# Designing a minibinder for thioredoxin

Thioredoxin target: MSKQIINATKENFETILNETEGLVLVDFWAEWCGPCKIIAPILEQAAEEGKVQVVKVDVDTEQEIAAKFGIRGIPTLMLFKKGIKVGTKIGALSKSNLDDFISENS

Starting binder: PSELEREIEELDREMEELEREWEELIEEYEDLIEEDADVEAKEYLMNFKLMAESVEGLSPEKKEFARRFLKGMVENFREILEEAKEEVRRQ

Predicted complex (target, then binder):
């Protein structure tokens, strides 16, 4: 049930959102973002649990995706279901808060 | 300090003012504001402080890009504060 984290680009992001069955958890991040590094191991754990497909979007290299979704802070987590955004959280959060975010929007 | 660095310092001060407004709101209306909302606000403020520290050593190009995110975070927290004020007023 473990799911590999996908590093998305503008070429595959829409396909991933539209063709993935189940929940997709998108992490908008950057290498220079300290709090983004705090949640990285938490996202690895969520991916290993297999409840969501974790997708990472580097806002430095994928600025068009970040602009399209109006990203106003990082890290930003967005939860998608069947290609439709069902939740947004901005900022680093605990594993427990992530689990709540996922369950509340399932 | 450069113009970009001054802009970032102004955002930092602006967020500090919003933090004080949040603390005053909690102090006065603690019973009307959910504990989860206060926890989330404090996590957001900590995230802002960590991010502002992270941008200090960046090249000018990356620092300008990061500034836009810092500005967005200030604006977003202002919305959080205003929403909390509205919730208190309804009660």
């Amino acid at each position: 049930m473990s799911k590999q984290i996908i590093n998305a680009t503008k070429e595959n992001f829409e396909t991933i959102l539209n063709e993935t069955e189940g929940l997709v958890l998108v992490d908008f991040w950057a290498e220079w973002c300290g709090p983004c590094k705090i949640i990285a191991p938490i996202l690895e754990q969520a991916a290993e649990e297999g409840k969501v497909q974790v997708v990472k979007v580097d806002v430095d290299t994928e600025q068009e995706i970040a602009a399209k979704f109006g990203i106003r802070g990082i890290p930003t987590l967005m939860l998608f279901k069947k290609g439709i955004k069902v939740g947004t959280k901005i900022g680093a959060l605990s594993k427990s808060n992530l689990d709540d975010f996922i369950s509340e929007n399932s | 300090p450069s113009e970009l660095e001054r802009e970032i310092e102004e955002l930092d001060r602006e967020m500090e003012e919003l933090e004080r407004e949040w603390e005053e709101l909690i102090e006065e209306y603690e019973d009307l504001i959910e504990e989860d909302a206060d926890v989330e606000a404090k996590e957001y403020l900590m995230n802002f402080k960590l991010m502002a520290e992270s941008v200090e050593g960046l090249s000018p190009e990356k620092k300008e890009f990061a500034r836009r995110f810092l500005k967005g975070m200030v604006e977003n927290f202002r919305e959080i504060l205003e929403e909390a004020k509205e919730e208190v007023r309804r009660q």

All structures and outcomes here are computed predictions, unverified by measurement.

## Around target Trp32, Pro35 and Val59

Problem: How does binder variant p.Leu45Met/p.Phe65Met/p.Asn76Glu stack up against the template (the best design so far, initially the starting binder)?

Solution: Roughly level in predicted binding, so the template stays. Met65 keeps the phenylalanine's contact with target Gln63 but loses target Val59. Binder positions 45 and 76 make little or no contact either way.

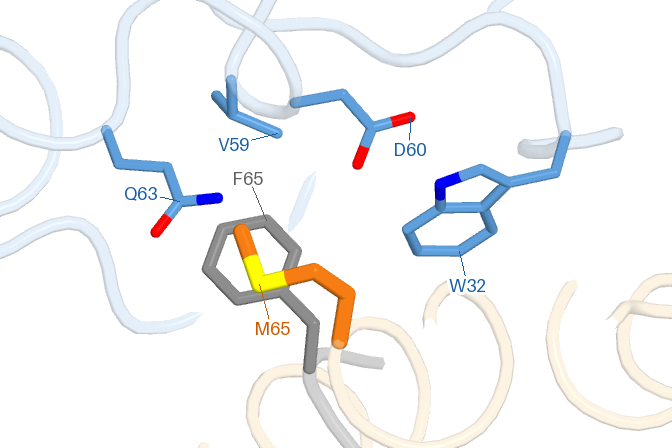
Mutation p.Phe65Met (old side chain gray, new orange) near target Val59 and Gln63 (blue). Each close-up shows one of several predicted models, with close polar atoms joined by dashes; the text goes by what most predictions agree on, which may be fewer bonds.

Problem: What is p.Asn47Asp/p.Leu50Met/p.Leu58Met likely to do to binding?

Solution: It is predicted to diminish it, and no reliable complex emerges. The template's Asn47 hydrogen-bonds to the backbone of target Ile74 and Ala92. Aspartate adds a charge and cannot donate a side-chain hydrogen bond, which may contribute.

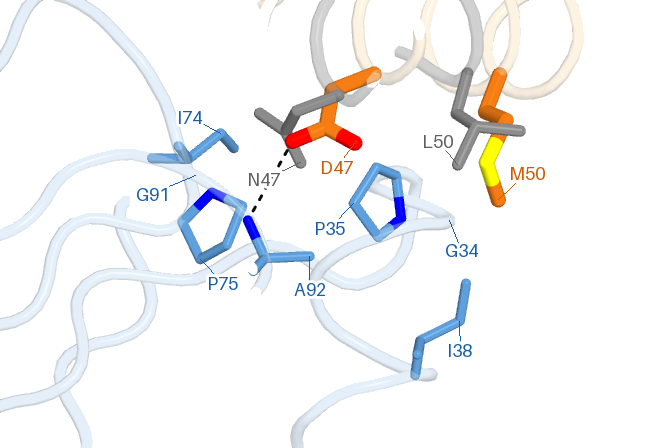
Mutations p.Asn47Asp/p.Leu50Met near target Pro35, Ile74 and Ala92.

Problem: Is p.Leu50Tyr/p.Phe69Trp/p.Gly72Tyr an upgrade?

Solution: No, a predicted downgrade, with uncertain docking. The template's Leu50 rests on target Pro35, and its Phe69 fits among target Val59, Ile71, Gly73 and Ile74. Three larger side chains may crowd the interface.

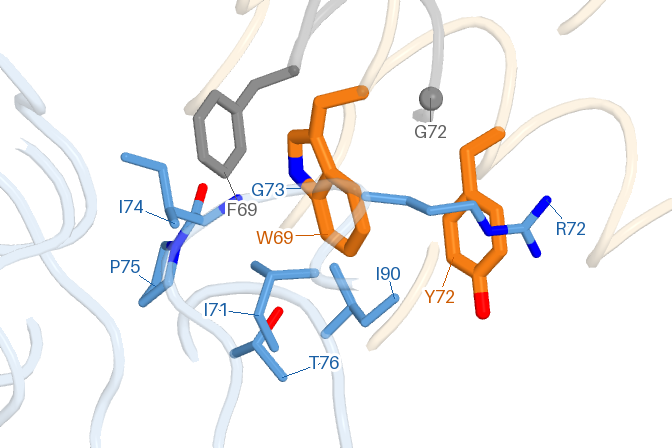
Mutations p.Phe69Trp/p.Gly72Tyr, overlaid on the template's pose, near target Ile71, Arg72 and Ile74.

Problem: Suppose we introduce p.Tyr44Phe/p.Val55Ala/p.Leu58Arg. What happens to binding?

Solution: Predicted binding decreases, and the binder's placement is unclear. The template's Val55 and Leu58 cover target Trp32, so shrinking one and charging the other could expose that ring. Binder position 44, previously against target Ile90, also loses its hydroxyl.

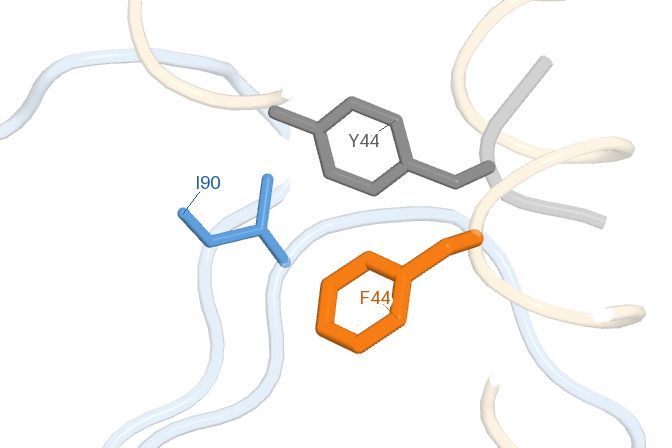
Mutation p.Tyr44Phe, overlaid on the template's pose, near target Ile90.

Problem: Is p.Glu43Asn/p.Leu58Tyr/p.Lys62Arg predicted to strengthen or weaken binding?

Solution: It is predicted to weaken it. Binder positions 43 and 62 only graze the target, so suspicion falls on replacing Leu58 beside target Trp32, though no dependable structure confirms this.

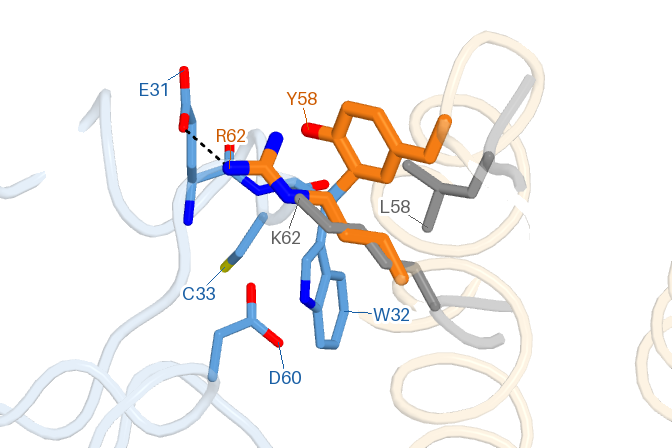
Mutations p.Leu58Tyr/p.Lys62Arg near target Trp32 and Asp60.

Problem: Does p.Glu43Leu/p.Tyr44Met/p.Met51Ile reduce the binder's hold?

Solution: Yes, the modelled hold is reduced, and the complex is poorly defined. The template's Met51 lies against target Trp32, Pro35 and Ile74. Isoleucine branches close to the backbone and may fit there less well.

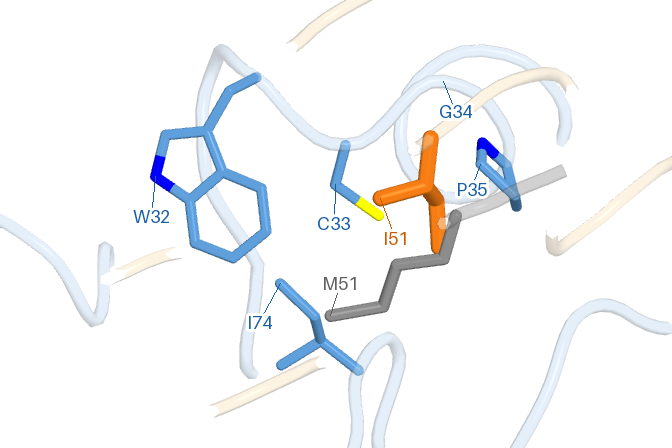
Mutation p.Met51Ile near target Trp32, Pro35 and Ile74.

Problem: How does p.Leu50Glu/p.Ser54Tyr/p.Ala66Trp stack up against the template?

Solution: Behind it in predicted binding, without a trustworthy pose. The template's Ser54 hydrogen-bonds to the target's Gly34 backbone, and its Ala66 meets target Trp32. Large rings may not fit these close approaches, while Glu50 would put charge beside nonpolar target Pro35.

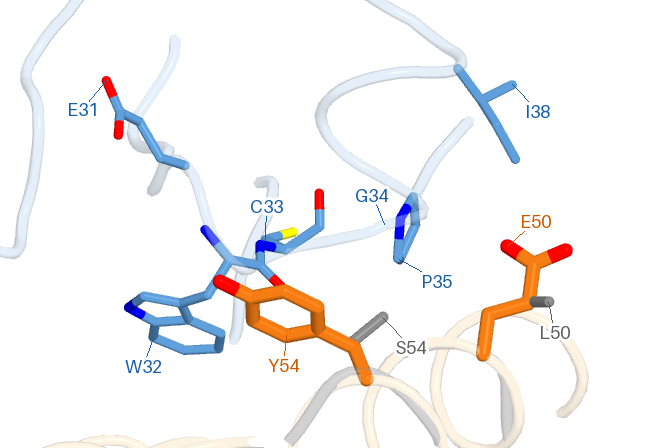
Mutations p.Leu50Glu/p.Ser54Tyr, overlaid on the template's pose, near target Gly34 and Pro35.

Problem: What is p.Glu40Arg/p.Leu50Tyr/p.Lys62Glu likely to do to binding?

Solution: It is expected to diminish it. The docking is unresolved, but Arg40 cannot keep glutamate's salt bridge to target Lys89, and Glu62 may repel target Asp60. Tyr50 may also suit target Pro35 poorly.

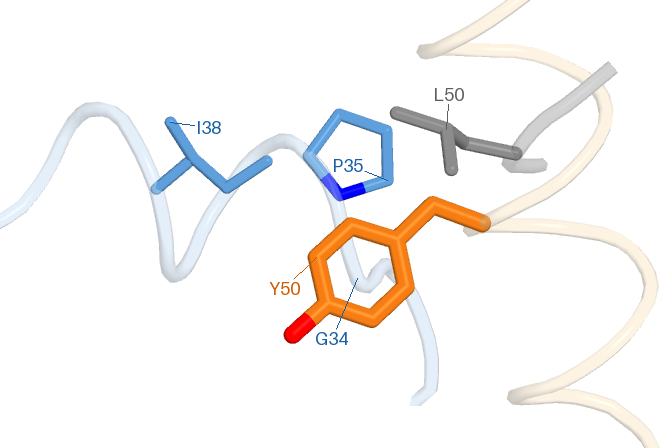
Mutation p.Leu50Tyr near target Pro35 and Ile38.

## Along target Ile74, Ile90 and Arg72

Problem: Is p.Glu43Asn/p.Tyr44Arg/p.Met51Leu an upgrade?

Solution: Yes, a large predicted upgrade, and this design becomes the template. Leu51 keeps methionine's contacts and adds target Cys33, suggesting a snugger nonpolar fit. Arg44 lies against target Ile90 as tyrosine did, and Asn43 stays peripheral. No single mutation can be credited.

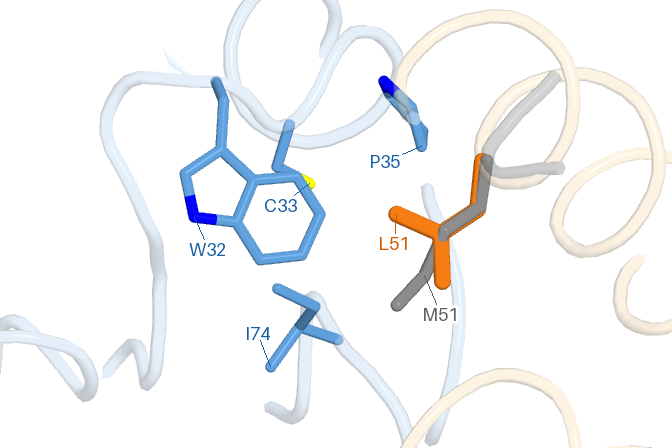
Mutation p.Met51Leu near target Trp32, Cys33, Pro35 and Ile74.

Problem: Suppose we introduce p.Arg44Phe/p.Gly72Asp/p.Asn76Ile. What happens to binding?

Solution: Predicted binding decreases sharply. Binder Phe44 still meets target Ile90, while binder Asp72 and Ile76 engage target Arg72, the aspartate through a salt bridge. However, that arginine loses its backbone hydrogen bond with binder Met73 and its salt bridge with binder Glu79. The new contacts may displace better ones.

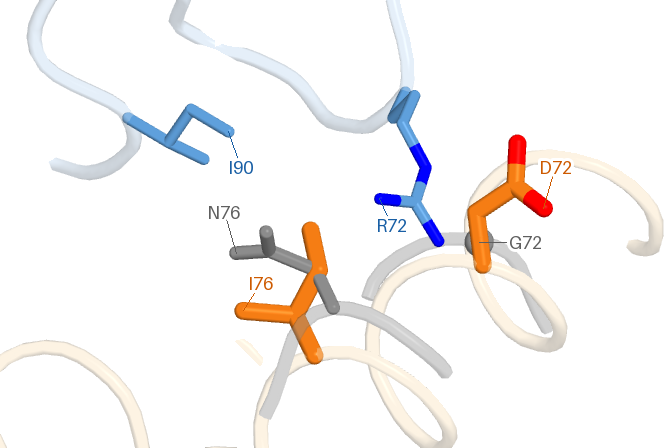
Mutations p.Gly72Asp/p.Asn76Ile near target Arg72 and Ile90.

Problem: Is p.Asp38Phe/p.Ala52Ser/p.Arg68Lys predicted to strengthen or weaken binding?

Solution: Neither; predicted binding stays about the same, and the template is kept. Binder positions 38 and 52 make no lasting contact, and Lys68 merely brushes target Arg72, as arginine did. A few polar contacts shift elsewhere, with little apparent net effect.

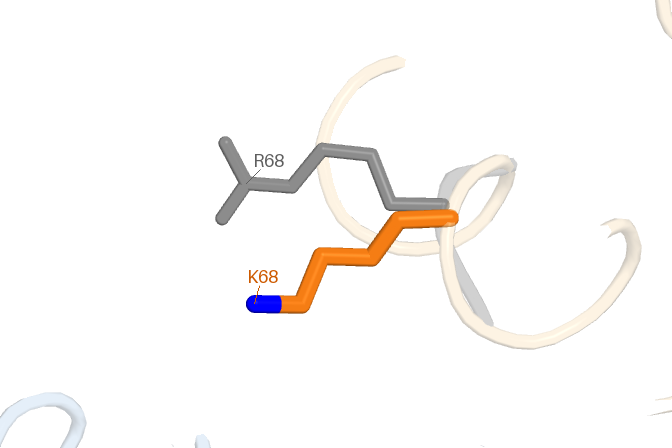
Mutation p.Arg68Lys, with no target residue close enough to draw.

## Across from target Val59, Asp60 and Gln63

Problem: Does p.Phe65Leu/p.Phe69Tyr/p.Asn76Glu reduce the binder's hold?

Solution: No, the modelled hold becomes firmer, making this the template. Leu65 retains target Val59, Asp60 and Gln63. Tyr69 keeps target Val59 and Ile71 through Ile74 but leaves target Trp32, which binder Lys62 now touches. Glu76 hardly contacts target Arg72, though their charges are complementary. These small shifts do not clearly explain the gain.

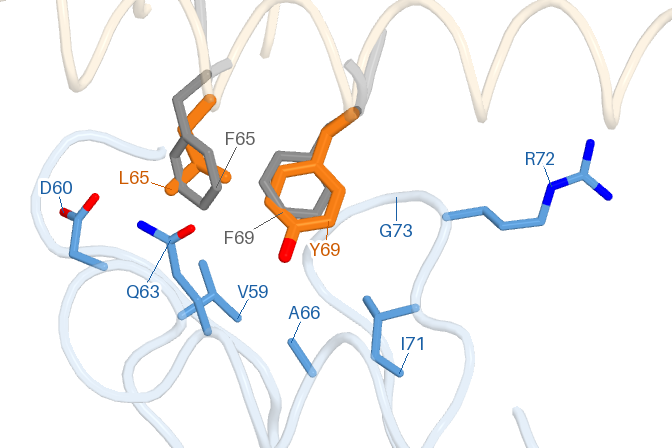
Mutations p.Phe65Leu/p.Phe69Tyr near target Val59, Gln63 and Ile71.

Problem: How does p.Leu65Lys/p.Glu75Gln/p.Glu76Asn stack up against the template?

Solution: Far behind it in predicted binding. Lys65 trades leucine's packing for a salt bridge to target Asp60, and Gln75 loses glutamate's bridge to target Arg72. One new charge pair seemingly cannot repay the loss of nonpolar contact and two acids near that arginine.

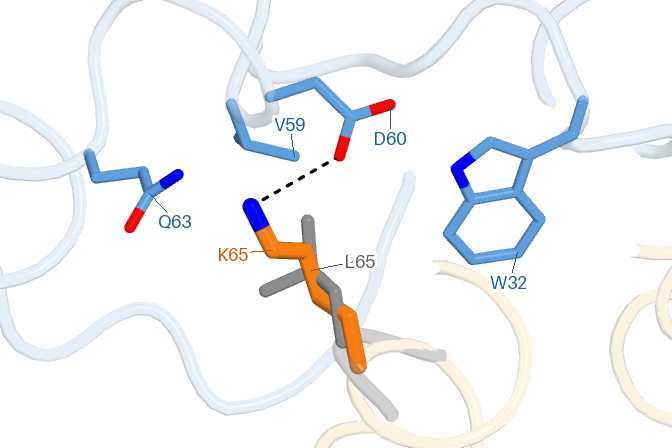
Mutation p.Leu65Lys near target Val59, Asp60 and Gln63.

Problem: What is p.Asn47Asp/p.Leu65Met/p.Tyr69Arg likely to do to binding?

Solution: It is predicted to diminish it greatly, leaving no credible complex. Binder Arg69 would bring charge to a largely nonpolar patch beside target Arg72, and Asp47 may forfeit asparagine's hydrogen bond to target Ile74.

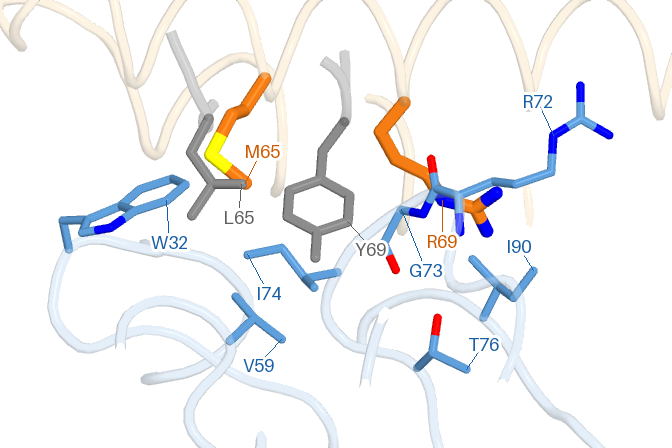
Mutations p.Leu65Met/p.Tyr69Arg, overlaid on the template's pose, near target Val59, Arg72 and Ile74.

## The nonpolar centre and its polar rim

Problem: Is p.Leu51Val/p.Gly72Ala/p.Glu75Asp an upgrade?

Solution: No, a predicted downgrade. The shorter Val51 no longer reaches target Cys33 or Ile74, and Asp75 loses the salt bridge to target Arg72. Binder Ala72 gains contact with that arginine, apparently too little to compensate.

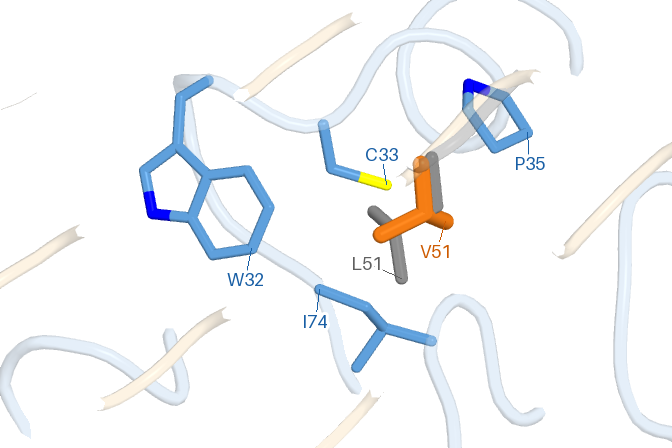
Mutation p.Leu51Val near target Trp32, Cys33 and Ile74.

Problem: Suppose we introduce p.Arg44Ala/p.Ser54Asn/p.Glu79Asp. What happens to binding?

Solution: Predicted binding falls steeply. Ala44 loses target Ile90, and Asn54 gives up serine's packing against target Trp32 and hydrogen bond to target Gly34. Binder Asp79 still pairs with target Arg72, now joined by binder Glu76, but this seemingly cannot offset the losses.

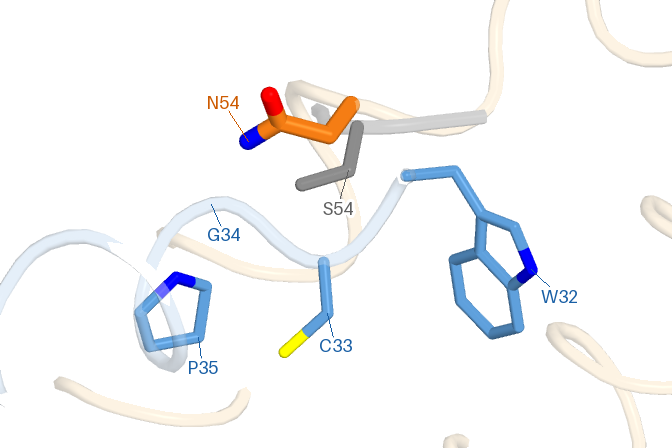
Mutation p.Ser54Asn near target Trp32 and Gly34.

Problem: Is p.Leu65Asn/p.Ala66Gln/p.Tyr69Arg predicted to strengthen or weaken binding?

Solution: It is predicted to weaken it severely, and the binder cannot be placed reliably. Residues covering target Trp32, Val59 and Ile74 become strongly polar, probably making this surface costly to bury.

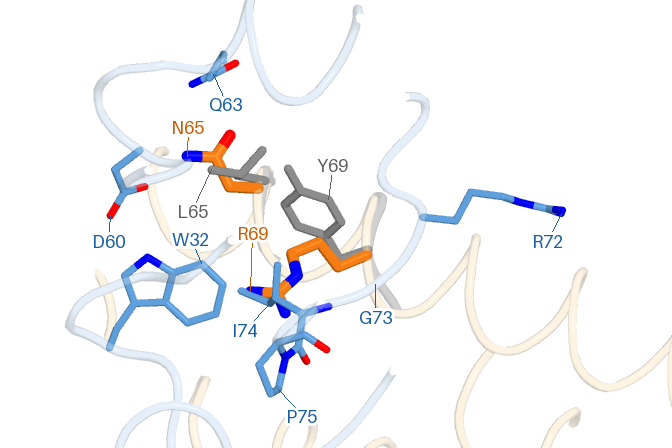
Mutations p.Leu65Asn/p.Tyr69Arg, overlaid on the template's pose, near target Trp32, Gln63 and Ile74.

Problem: Does p.Leu51Ile/p.Leu65Tyr/p.Tyr69Gln reduce the binder's hold?

Solution: Yes, the computed hold is much reduced, and the arrangement is uncertain. Gln69 removes the ring lying against target Ile71 through Ile74, while Ile51 and Tyr65 reshape the neighbouring packing. Any of them could contribute.

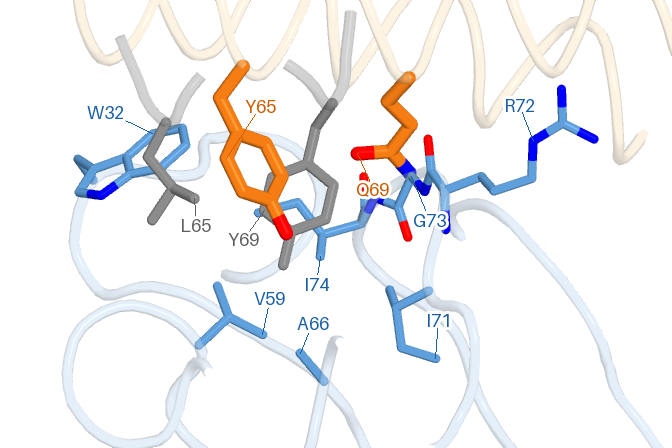
Mutations p.Leu65Tyr/p.Tyr69Gln, overlaid on the template's pose, near target Val59, Ile71 and Ile74.

Problem: How does p.Glu34Gly/p.Leu65Met/p.Glu79Asp stack up against the template?

Solution: Far behind it in predicted binding. Met65 loses target Val59 and Asp60, while Asp79 keeps the bridge to target Arg72. Binder Gly34, away from the interface, may loosen its loop. Since Met65 also appears in an earlier neutral design, the contacts do not fully explain this drop.

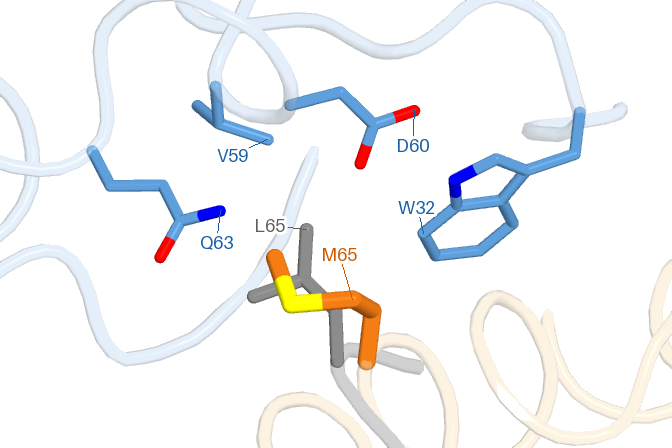
Mutation p.Leu65Met near target Val59, Asp60 and Gln63.

## The whole interface

The best design carries p.Glu43Asn/p.Tyr44Arg/p.Met51Leu and p.Phe65Leu/p.Phe69Tyr/p.Asn76Glu. Its interface is modelled with confidence, and it is predicted to bind far better than the starting binder.

Final binder: PSELEREIEELDREMEELEREWEELIEEYEDLIEEDADVEAKNRLMNFKLLAESVEGLSPEKKELARRYLKGMVEEFREILEEAKEEVRRQ

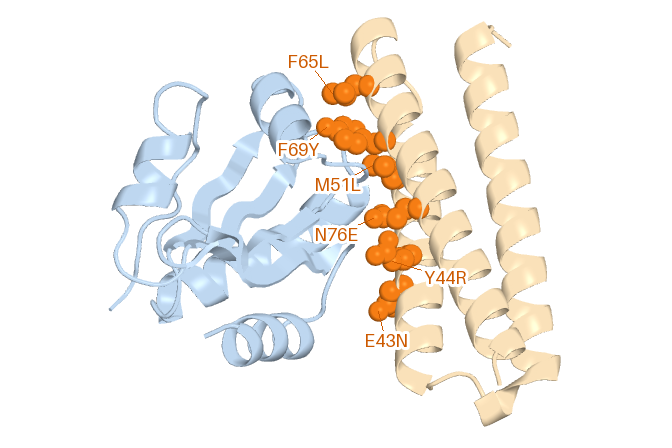
The final complex, with the target pale blue, the binder pale orange and side chains changed from the start as orange spheres.

The predictions favor a closely fitted nonpolar centre, although grouped mutations make each preference an inference. Binder Leu50, Leu51, Leu58 and Ala66 cover the target's Trp32 and Pro35 region. Binder Leu65 and an aromatic residue at 69, tyrosine in the best design, cover the patch around target Val59 and Ile74. A long side chain such as binder Arg44 reaches target Ile90.

Around this centre, the predictions favor keeping the hydrogen bonds from binder Asn47, Ser54 and the Met73 backbone to the target's backbone, with binder Glu75 and Glu79 pairing with target Arg72. In the binder, they disfavor valine or isoleucine at 51, larger residues at 54 and 66, charged or amide side chains at 65 and 69, and shorter acids at 75 and 79.